# Building a binder for a *Lactococcus fujiensis* lipase/acylhydrolase

Target, lipase/acylhydrolase from *Lactococcus fujiensis*: MGRPATQILRKKLEANARKRGIELEINLQGVNGDTTTHAMKRLPQIVRKKADFVFIFFGANDASRYFSVTESEYAKNLSVMIEQLDENKVILISPPYHNDTLDINNRSNTLICRYRATMKKVGQLYDKNVIDLYGAMIASQNPNQYLQDDGLHFSARGYDLLSELMLERIMN

Starting binder, a 71-residue minibinder: DLLERAYEILRGAGVDVKPSDYPDLAGIAAALNRLEAAGLPEAADRLDEVYDRMSEEQTTDPNVILLRIRR

Structure prediction before any mutation:
């Protein structure tokens, strides 16, 4: 109670890195509910930070009916982020799978896949590594194992998957 | 509490702080940009440390993750 889900990610990254003999400094710069449009306003502050790798993990909120950031604007915003963070190794993470039989109101997996494809195109254009988190989740026979009972928030196994995929990109 | 620390830093740098202008994490990010533009990098660095703590306490969305390998 009281500790955000991102602290779970921090612990998973630390444990996974330790198994590989690596010690990480981890700076979590998330803002709850943010889209790429919101992040553009704080981008200069992110640019000033020191990092070896910057993971950019947007799309689900952009696609939501509440914010409705278009695919074109999402692509432009991701492109600007890559350009501004050029001195770092930028890695894009796709929006994740969710169980849209439980969440029937805000965005479908079909729509998420359009943003997933757009993210991949931006990554290819800039020759950047991408993490197809959506693809990794659905590769399982039971992708819902990566989600809590609400079909949206990550389970412990979901954070295990995300942390492993992130570490794989650092090691390569 | 972290907001009050942020306000103290801003006031020490000469900013006339009205909490309605800097109510949240996004407001503090804008303040960081203002300090850098004003040529006050030491105040910006102090505020950035507070910003990072605010971000870690508040967010459930890991939109941007920065990693640095210790050597």
């Amino acid at each position: 109670m009281g500790r955000p889900a991102t602290q779970i990610l921090r612990k998973k990254l630390e444990a996974n890195a330790r198994k590989r003999g690596i010690e990480l400094e981890i700076n979590l710069q998330g803002v709850n509910g943010d889209t790429t449009t919101h992040a553009m306003k704080r981008l200069p502050q992110i640019v000033r930070k020191k990092a070896d790798f910057v993971f950019i993990f947007f799309g689900a909120n952009d696609a939501s009916r509440y914010f409705s950031v278009t695919e074109s604007e999402y692509a432009k915003n991701l492109s600007v982020m890559i350009e501004q963070l050029d001195e770092n190794k930028v890695i894009l993470i796709s929006p994740p799978y969710h169980n849209d039989t439980l969440d029937i109101n805000n965005r479908s997996n079909t729509l998420i896949c359009r943003y997933r494809a757009t993210m991949k195109k931006v990554g290819q254009l800039y020759d950047k590594n991408v993490i197809d988190l959506y693809g990794a989740m659905i590769a399982s026979q039971n992708p819902n194992q990566y989600l809590q009972d609400d079909g949206l928030h990550f389970s412990a196994r979901g954070y295990d998957l995300l942390s492993e995929l992130m570490l794989e990109r650092i090691m390569n | 509490d972290l907001l009050e620390r942020a306000y103290e830093i801003l006031r020490g740098a000469g900013v006339d702080v009205k909490p309605s202008d800097y109510p949240d994490l996004a407001g503090i990010a804008a303040a960081l940009n203002r300090l850098e533009a004003a040529g006050l990098p030491e105040a910006a660095d102090r505020l950035d440390e507070v910003y990072d703590r605010m971000s870690e306490e508040q967010t459930t969305d890991p939109n941007v993750i920065l990693l640095r390998i210790r050597r």

Every structure and binding outcome below comes from a computer model, and none has been measured in a lab.

The target site centers on two strands, Leu24 to Leu28 and Asp52 to Ile56. Around them lie the loop from Gln29 to Asp34, the helix carrying Arg42, Gln45 and Arg48, and an N-terminal stretch with Ala5, Gln7 and Arg10. The binder's own strand, Val64 to Ile69, pairs its backbone with both target strands. Its side chains alternate: Ile65 and Leu67 face target Phe55 and Ile170, while Leu66 faces Ala51 and Val54. Binder helices 2 and 3 cover the neighboring helix and loop.

Each design below changes the current lead, and replaces it only if predicted to bind better.

## T60V/R71A

Binder Thr60, in the loop before the strand, hydrogen-bonds to target Asn32. Arg71, at the C-terminus, has no steady contact. The T60V/R71A variant should bind the target about as well as the current lead, by prediction, so the lead stays. Val60 now packs against Ala5 and keeps a backbone hydrogen bond to Asn32. A nonpolar contact has probably made up for a polar one, while position 71 had little to lose.

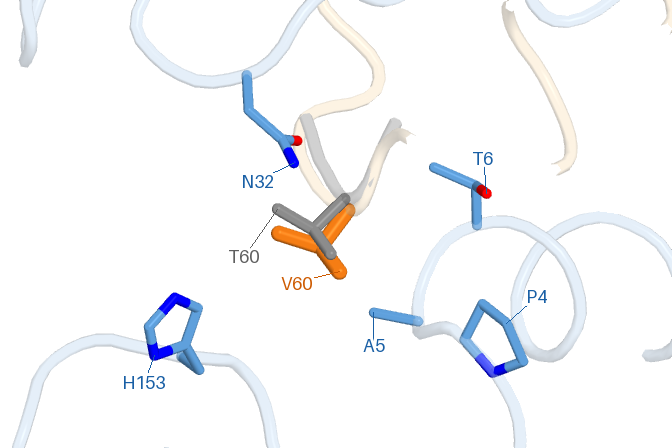
T60V beside target residues Ala5 and Asn32, with the old side chain in gray, the new one in orange and the target in blue. Throughout, dashed lines are the polar contacts of just the one model drawn; the text counts only contacts that most of the models share.

## E56A/D61S

Glu56, late in binder helix 3, forms a salt bridge with target Arg10, and its backbone bonds to Gln7. Asp61 hydrogen-bonds to Asn61 and the backbone of Gly33, and packs on Asn32. The E56A/D61S variant is predicted to bind about as well, and the lead is unchanged. The binder shifts on the surface. Ala56 makes almost no contact, Ser61 rests on Phe57, and helix 2 gives up Gln45, Pro44 and Arg48. New contacts with Tyr66 and Phe67 may compensate, though the contacts alone don't settle it.

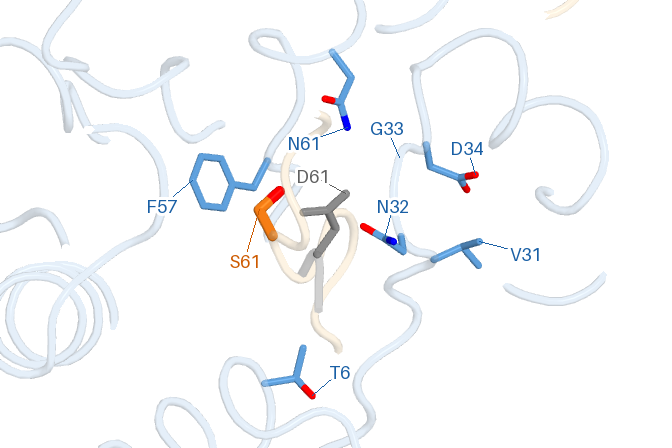
D61S near target residues Asn32, Gly33, Phe57 and Asn61.

## S55Y/E56N

Ser55 hydrogen-bonds to the backbone of target Leu28 and Gly30. Its neighbor Glu56 has the Arg10 salt bridge and the Gln7 backbone bond. S55Y/E56N: predicted binding holds steady versus the current lead, which stays in place. Tyr55 spreads over Gln29, Gly30, Val31 and Arg42. Asn56 hydrogen-bonds to Arg10, Asn27 and the backbone of Leu28. The added aromatic surface may offset the lost salt bridge.

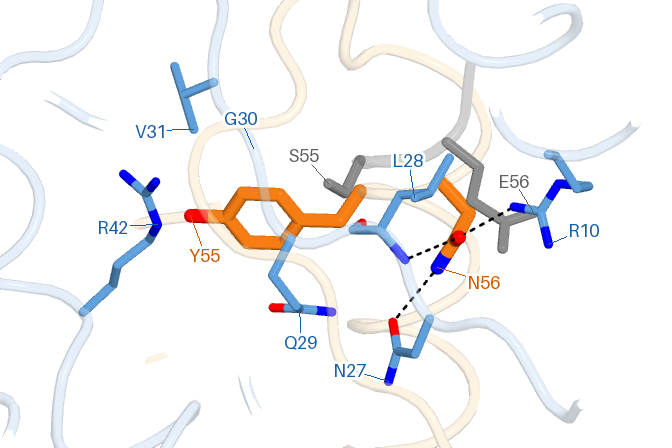
S55Y and E56N facing target residues Arg10, Asn27, Gln29, Val31 and Arg42.

## R68A/R70E

Both arginines sit at the end of the binder strand, beside acidic target residues. Each forms a salt bridge with Glu25, and Arg70 also packs on Glu23. Predicted effect on affinity, R68A/R70E: detrimental, so the lead stays. The model finds no pose it trusts, leaving no new contacts to read. Charge offers a likely reason: one positive group disappears and another turns negative beside two glutamates.

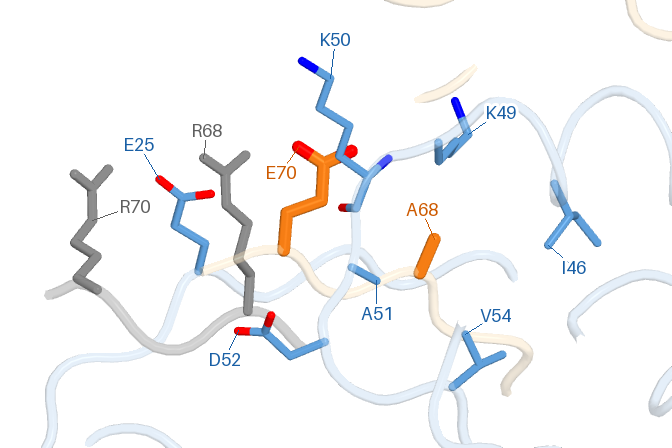
R68A and R70E laid onto the earlier design's pose, near target residues Glu25, Lys50 and Asp52.

## P62I/L66F/L67I

Pro62 packs on target Leu9 and Phe57. Leu66 covers Gln29, Ala51 and Val54, and Leu67 fills a greasy patch of Ile26, Phe55 and Ile170. The P62I/L66F/L67I variant should, by prediction, bind the target as well as the current lead, which isn't replaced. Ile62 keeps both contacts. Phe66 reaches further, to Ile46, Lys49, Leu85 and Asn88, while Ile67 trades Ile26 for Leu24. Val64 loses Ile46 and Ile56, which may cancel the gain. All three new side chains remain hydrophobic.

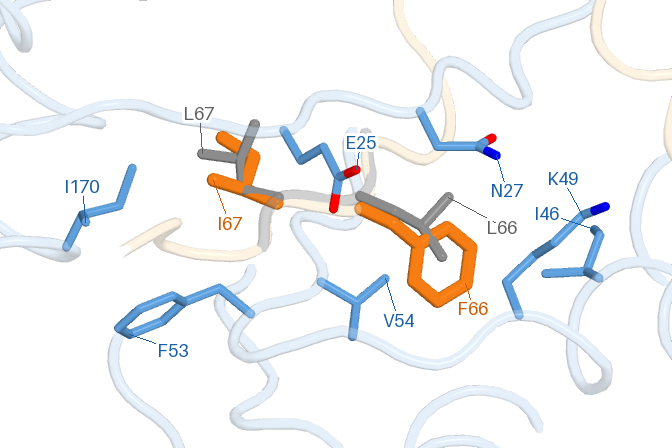
L66F and L67I among target residues Ile46, Lys49, Phe53, Val54 and Ile170.

## D48W/L67K

Asp48, on binder helix 3, hydrogen-bonds to target Gln45 and forms a salt bridge with Lys49. Leu67 sits against Ile26, Phe55 and Ile170. The D48W/L67K variant is predicted to bind the target worse, and the lead stays. Again there is no reliable pose. A charged lysine is probably a poor fit for such a hydrophobic patch, but losing Asp48's charge may also contribute.

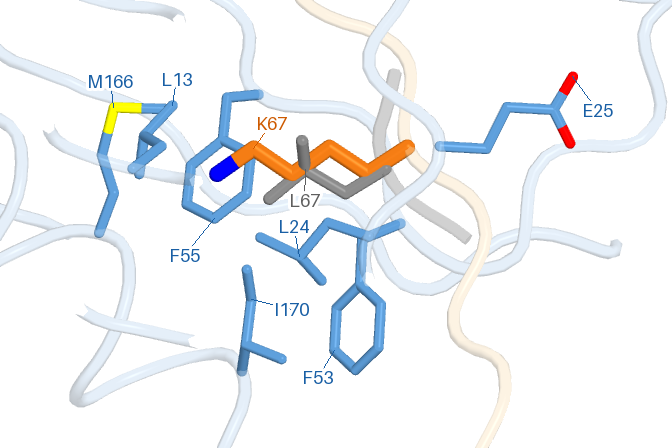
L67K near target residues Leu24, Phe53, Phe55, Met166 and Ile170.

## L67V/I69A

Leu67 appears again, now with Ile69, which packs on target Phe53 and makes a backbone hydrogen bond to Asp52. L67V/I69A: predicted binding holds steady versus the current lead, and neither mutation is kept. Val67 packs on Leu24 and Phe55, and both positions keep their backbone bonds. The smaller side chains are apparently tolerated because the strand pairing survives and position 67 stays greasy.

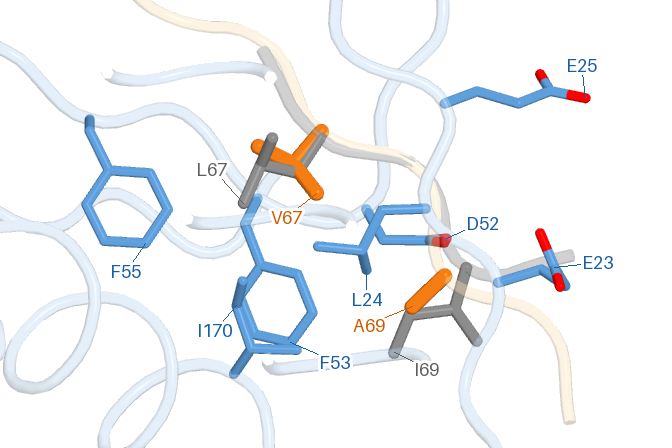
L67V and I69A beside target residues Leu24, Asp52, Phe53 and Phe55.

## E56D/R68K

Here both charges are kept while the side chains change. Glu56 pairs with target Arg10, and Arg68 with Glu25. Predicted effect on affinity, E56D/R68K: none expected, so the lead stands. Asp56 reproduces the old contacts. Lys68 loses the salt bridge but packs on Glu25, Ala51 and Asp52. Keeping the sign of each charge is the likely reason so little changes.

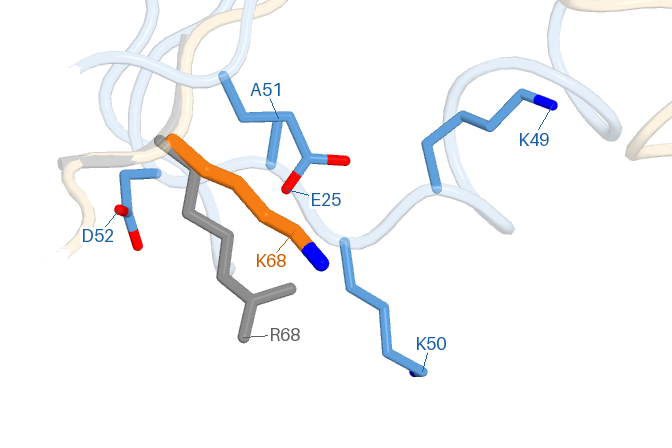
R68K near target residues Glu25, Lys50, Ala51 and Asp52.

## Y51S/N63I

Tyr51, on binder helix 3, packs on target Gln45. Asn63 hydrogen-bonds to Arg42 and the backbone of Val31, pairs its own backbone with Phe57, and touches Gly30 and Phe58. The Y51S/N63I variant should bind the target less tightly than the current lead, according to the model, and the lead stays. No confident pose emerges. Isoleucine cannot make Asn63's side-chain hydrogen bonds, and serine is much smaller than tyrosine; either loss could matter.

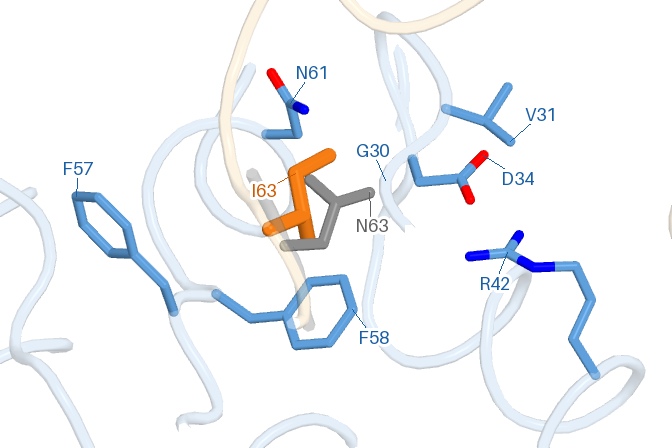
N63I near target residues Gly30, Val31, Arg42, Phe57 and Phe58.

## Y51W/P62A

Tyr51 still packs on target Gln45, and Pro62 on Leu9 and Phe57. The Y51W/P62A variant is predicted to bind the target far better and becomes the current lead, with both mutations carried forward. Trp51 covers Gln29, Val31, Arg42 and Gln45, while Ala62 only grazes its old partners. The broader aromatic surface of tryptophan is the likelier source of the gain, although the pair was never separated.

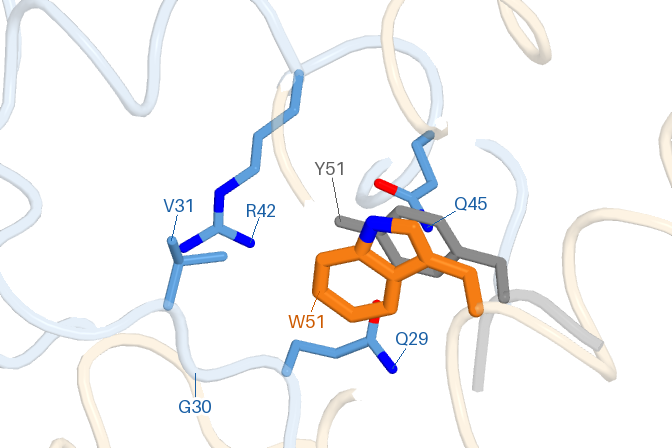
Y51W over target residues Gln29, Val31, Arg42 and Gln45.

## E56D/T60D

In this lead, Glu56 has its salt bridge with target Arg10, and Thr60 bonds to Asn32 through both side chain and backbone. E56D/T60D: predicted binding improves over the current lead, and both mutations are kept. Asp56 holds Arg10 and adds hydrogen bonds to Gln7. Asp60 hydrogen-bonds to the backbone of Ala5 and keeps its backbone bond to Asn32. These added polar contacts may explain the gain, but the two mutations can't be told apart.

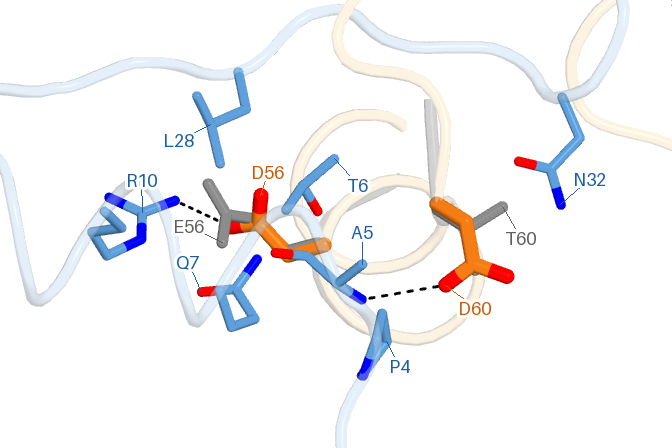
E56D and T60D near target residues Ala5, Gln7, Arg10 and Asn32.

## A44Y/A62P/R68K

Ala44, on binder helix 3, lies close to target Arg48 without much contact. Ala62 is similarly loose around Leu9 and Phe57. Arg68 has its Glu25 salt bridge and packs along Lys50, Ala51 and Asp52. Predicted effect on affinity, A44Y/A62P/R68K: beneficial, and all three mutations join the lead. Tyr44 packs on Arg48, and the restored Pro62 regains Leu9 and Phe57. Lys68 keeps only its backbone pairing with Glu25. The larger side chains at 44 and 62 probably help, but their shares are unknown.

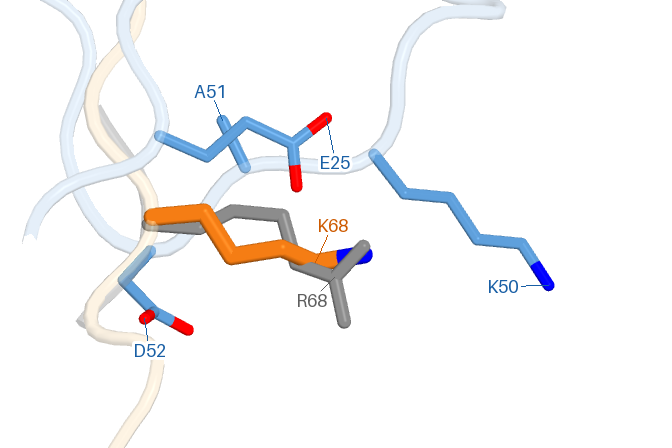
R68K near target residues Glu25, Lys50, Ala51 and Asp52.

## D56S/L67A

Asp56 forms the Arg10 salt bridge and a backbone bond to Gln7. Leu67 is still packed on target Ile26, Phe55 and Ile170. The D56S/L67A variant should bind the target far less tightly than the current lead, by prediction, so the lead stays. The pose shifts: Ser56 has little contact, Ala67 keeps only backbone bonds, and helix 2 loses Val31 and Gln45. Alanine is probably too small for this patch, and the missing charge at 56 may add to the damage.

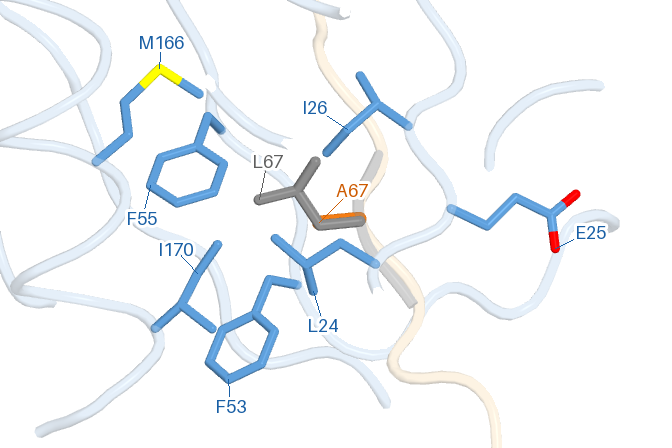
L67A near target residues Ile26, Phe53, Phe55 and Ile170.

## Y44H/D56E/L66V

Tyr44 packs on target Arg48, Asp56 pairs with Arg10, and Leu66 covers Asn27, Gln29, Lys49, Ala51 and Val54. The Y44H/D56E/L66V variant is predicted to bind far worse, and the lead is unchanged. Yet His44 packs on Arg48 and hydrogen-bonds to it, Glu56 keeps its partners, and Val66 touches the same residues as before. Some contacts drop out elsewhere, including Glu36's salt bridge with Arg48, but they don't clearly account for so large a fall.

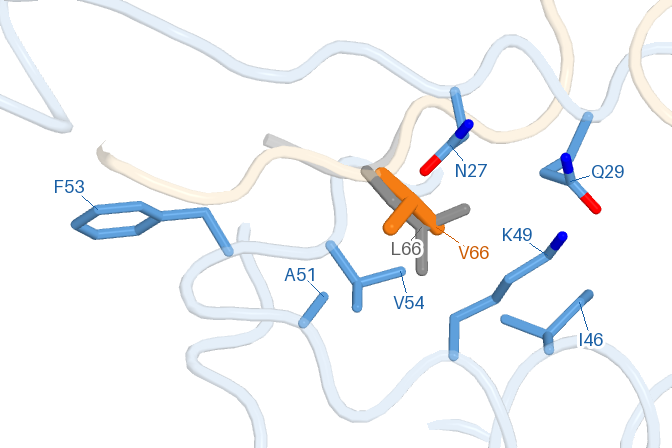
L66V near target residues Asn27, Gln29, Lys49, Ala51 and Val54.

## Y44F/K68R

Tyr44 packs on target Arg48, while Lys68 has only its backbone pairing with Glu25. Y44F/K68R: predicted binding deteriorates sharply versus the current lead, which stays. Phe44 still packs on Arg48. Arg68 even gains a salt bridge with Glu25 and hydrogen bonds to the backbone of Lys49 and Lys50. The contacts leave this large drop unexplained.

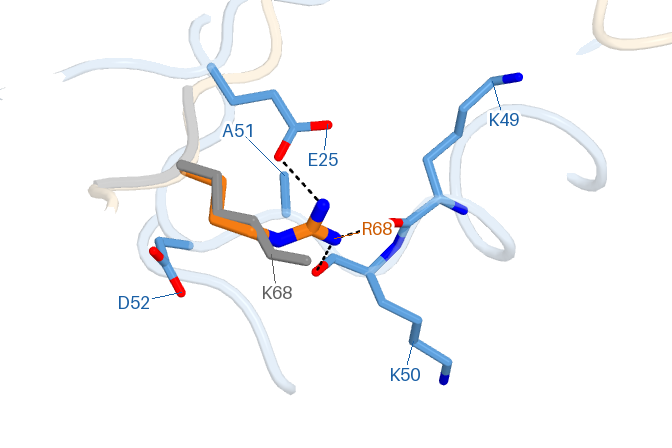
K68R near target residues Glu25, Lys49, Lys50 and Asp52.

## D48E/L66Q

Asp48 holds its salt bridge with target Lys49, and Leu66 covers Ala51 and Val54. Predicted effect on affinity, D48E/L66Q: detrimental, and the lead remains. Glu48 keeps the salt bridge. Gln66 hydrogen-bonds to Gln29 and the backbone of Ile46, but Asp52 of the binder loses its bonds to Asn27 and Gln29. Placing a polar side chain against Ala51 and Val54 is a plausible cost.

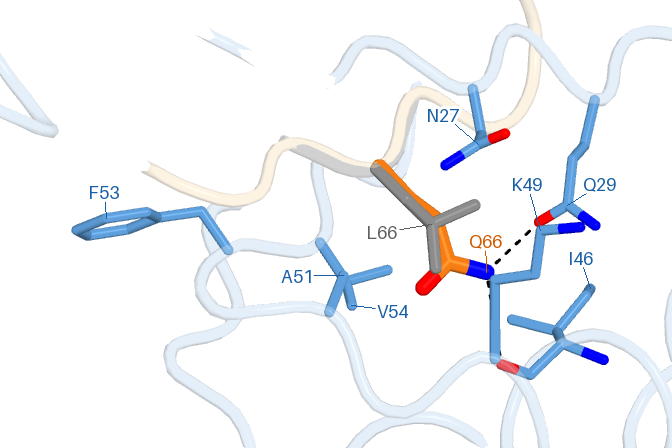
L66Q near target residues Asn27, Gln29, Ile46, Ala51 and Val54.

## The final design

The best design is therefore the A44Y/A62P/R68K variant. It differs from the start by A44Y, Y51W, E56D, T60D and R68K, and is predicted to bind far better.

Final binder: DLLERAYEILRGAGVDVKPSDYPDLAGIAAALNRLEAAGLPEAYDRLDEVWDRMSDEQTDDPNVILLKIRR

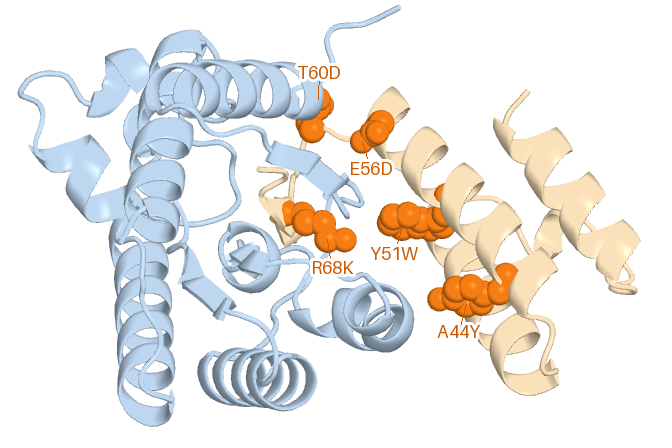
The whole final complex, with the target in pale blue, the binder in pale orange and the side chains that differ from the start as orange spheres.

## What this target wants from a binder

The predictions favor a binder strand that pairs with both target strands and keeps hydrophobic side chains at 66 and 67. Leucine serves at both. Isoleucine and valine at 67 held level in combination, whereas lysine and alanine appeared only in weaker designs. At 66, phenylalanine held level; glutamine and valine came with losses, the latter unexplained.

On helix 3, they favor a broad aromatic at 51, with tryptophan the best seen, and tyrosine at 44 against target Arg48. An acid at 56 suits Arg10, though alanine and asparagine held level in the starting background. An acid at 48 suits Lys49.

In the loop, aspartate at 60 looks useful, and asparagine at 63 is worth keeping. Proline at 62 fits Leu9 and Phe57, but its separate value is unclear.

Near target Glu23 and Glu25, keep positive charge at 68 and 70 and avoid acids. Whether lysine or arginine is better at 68 remains open, because the two were never compared alone.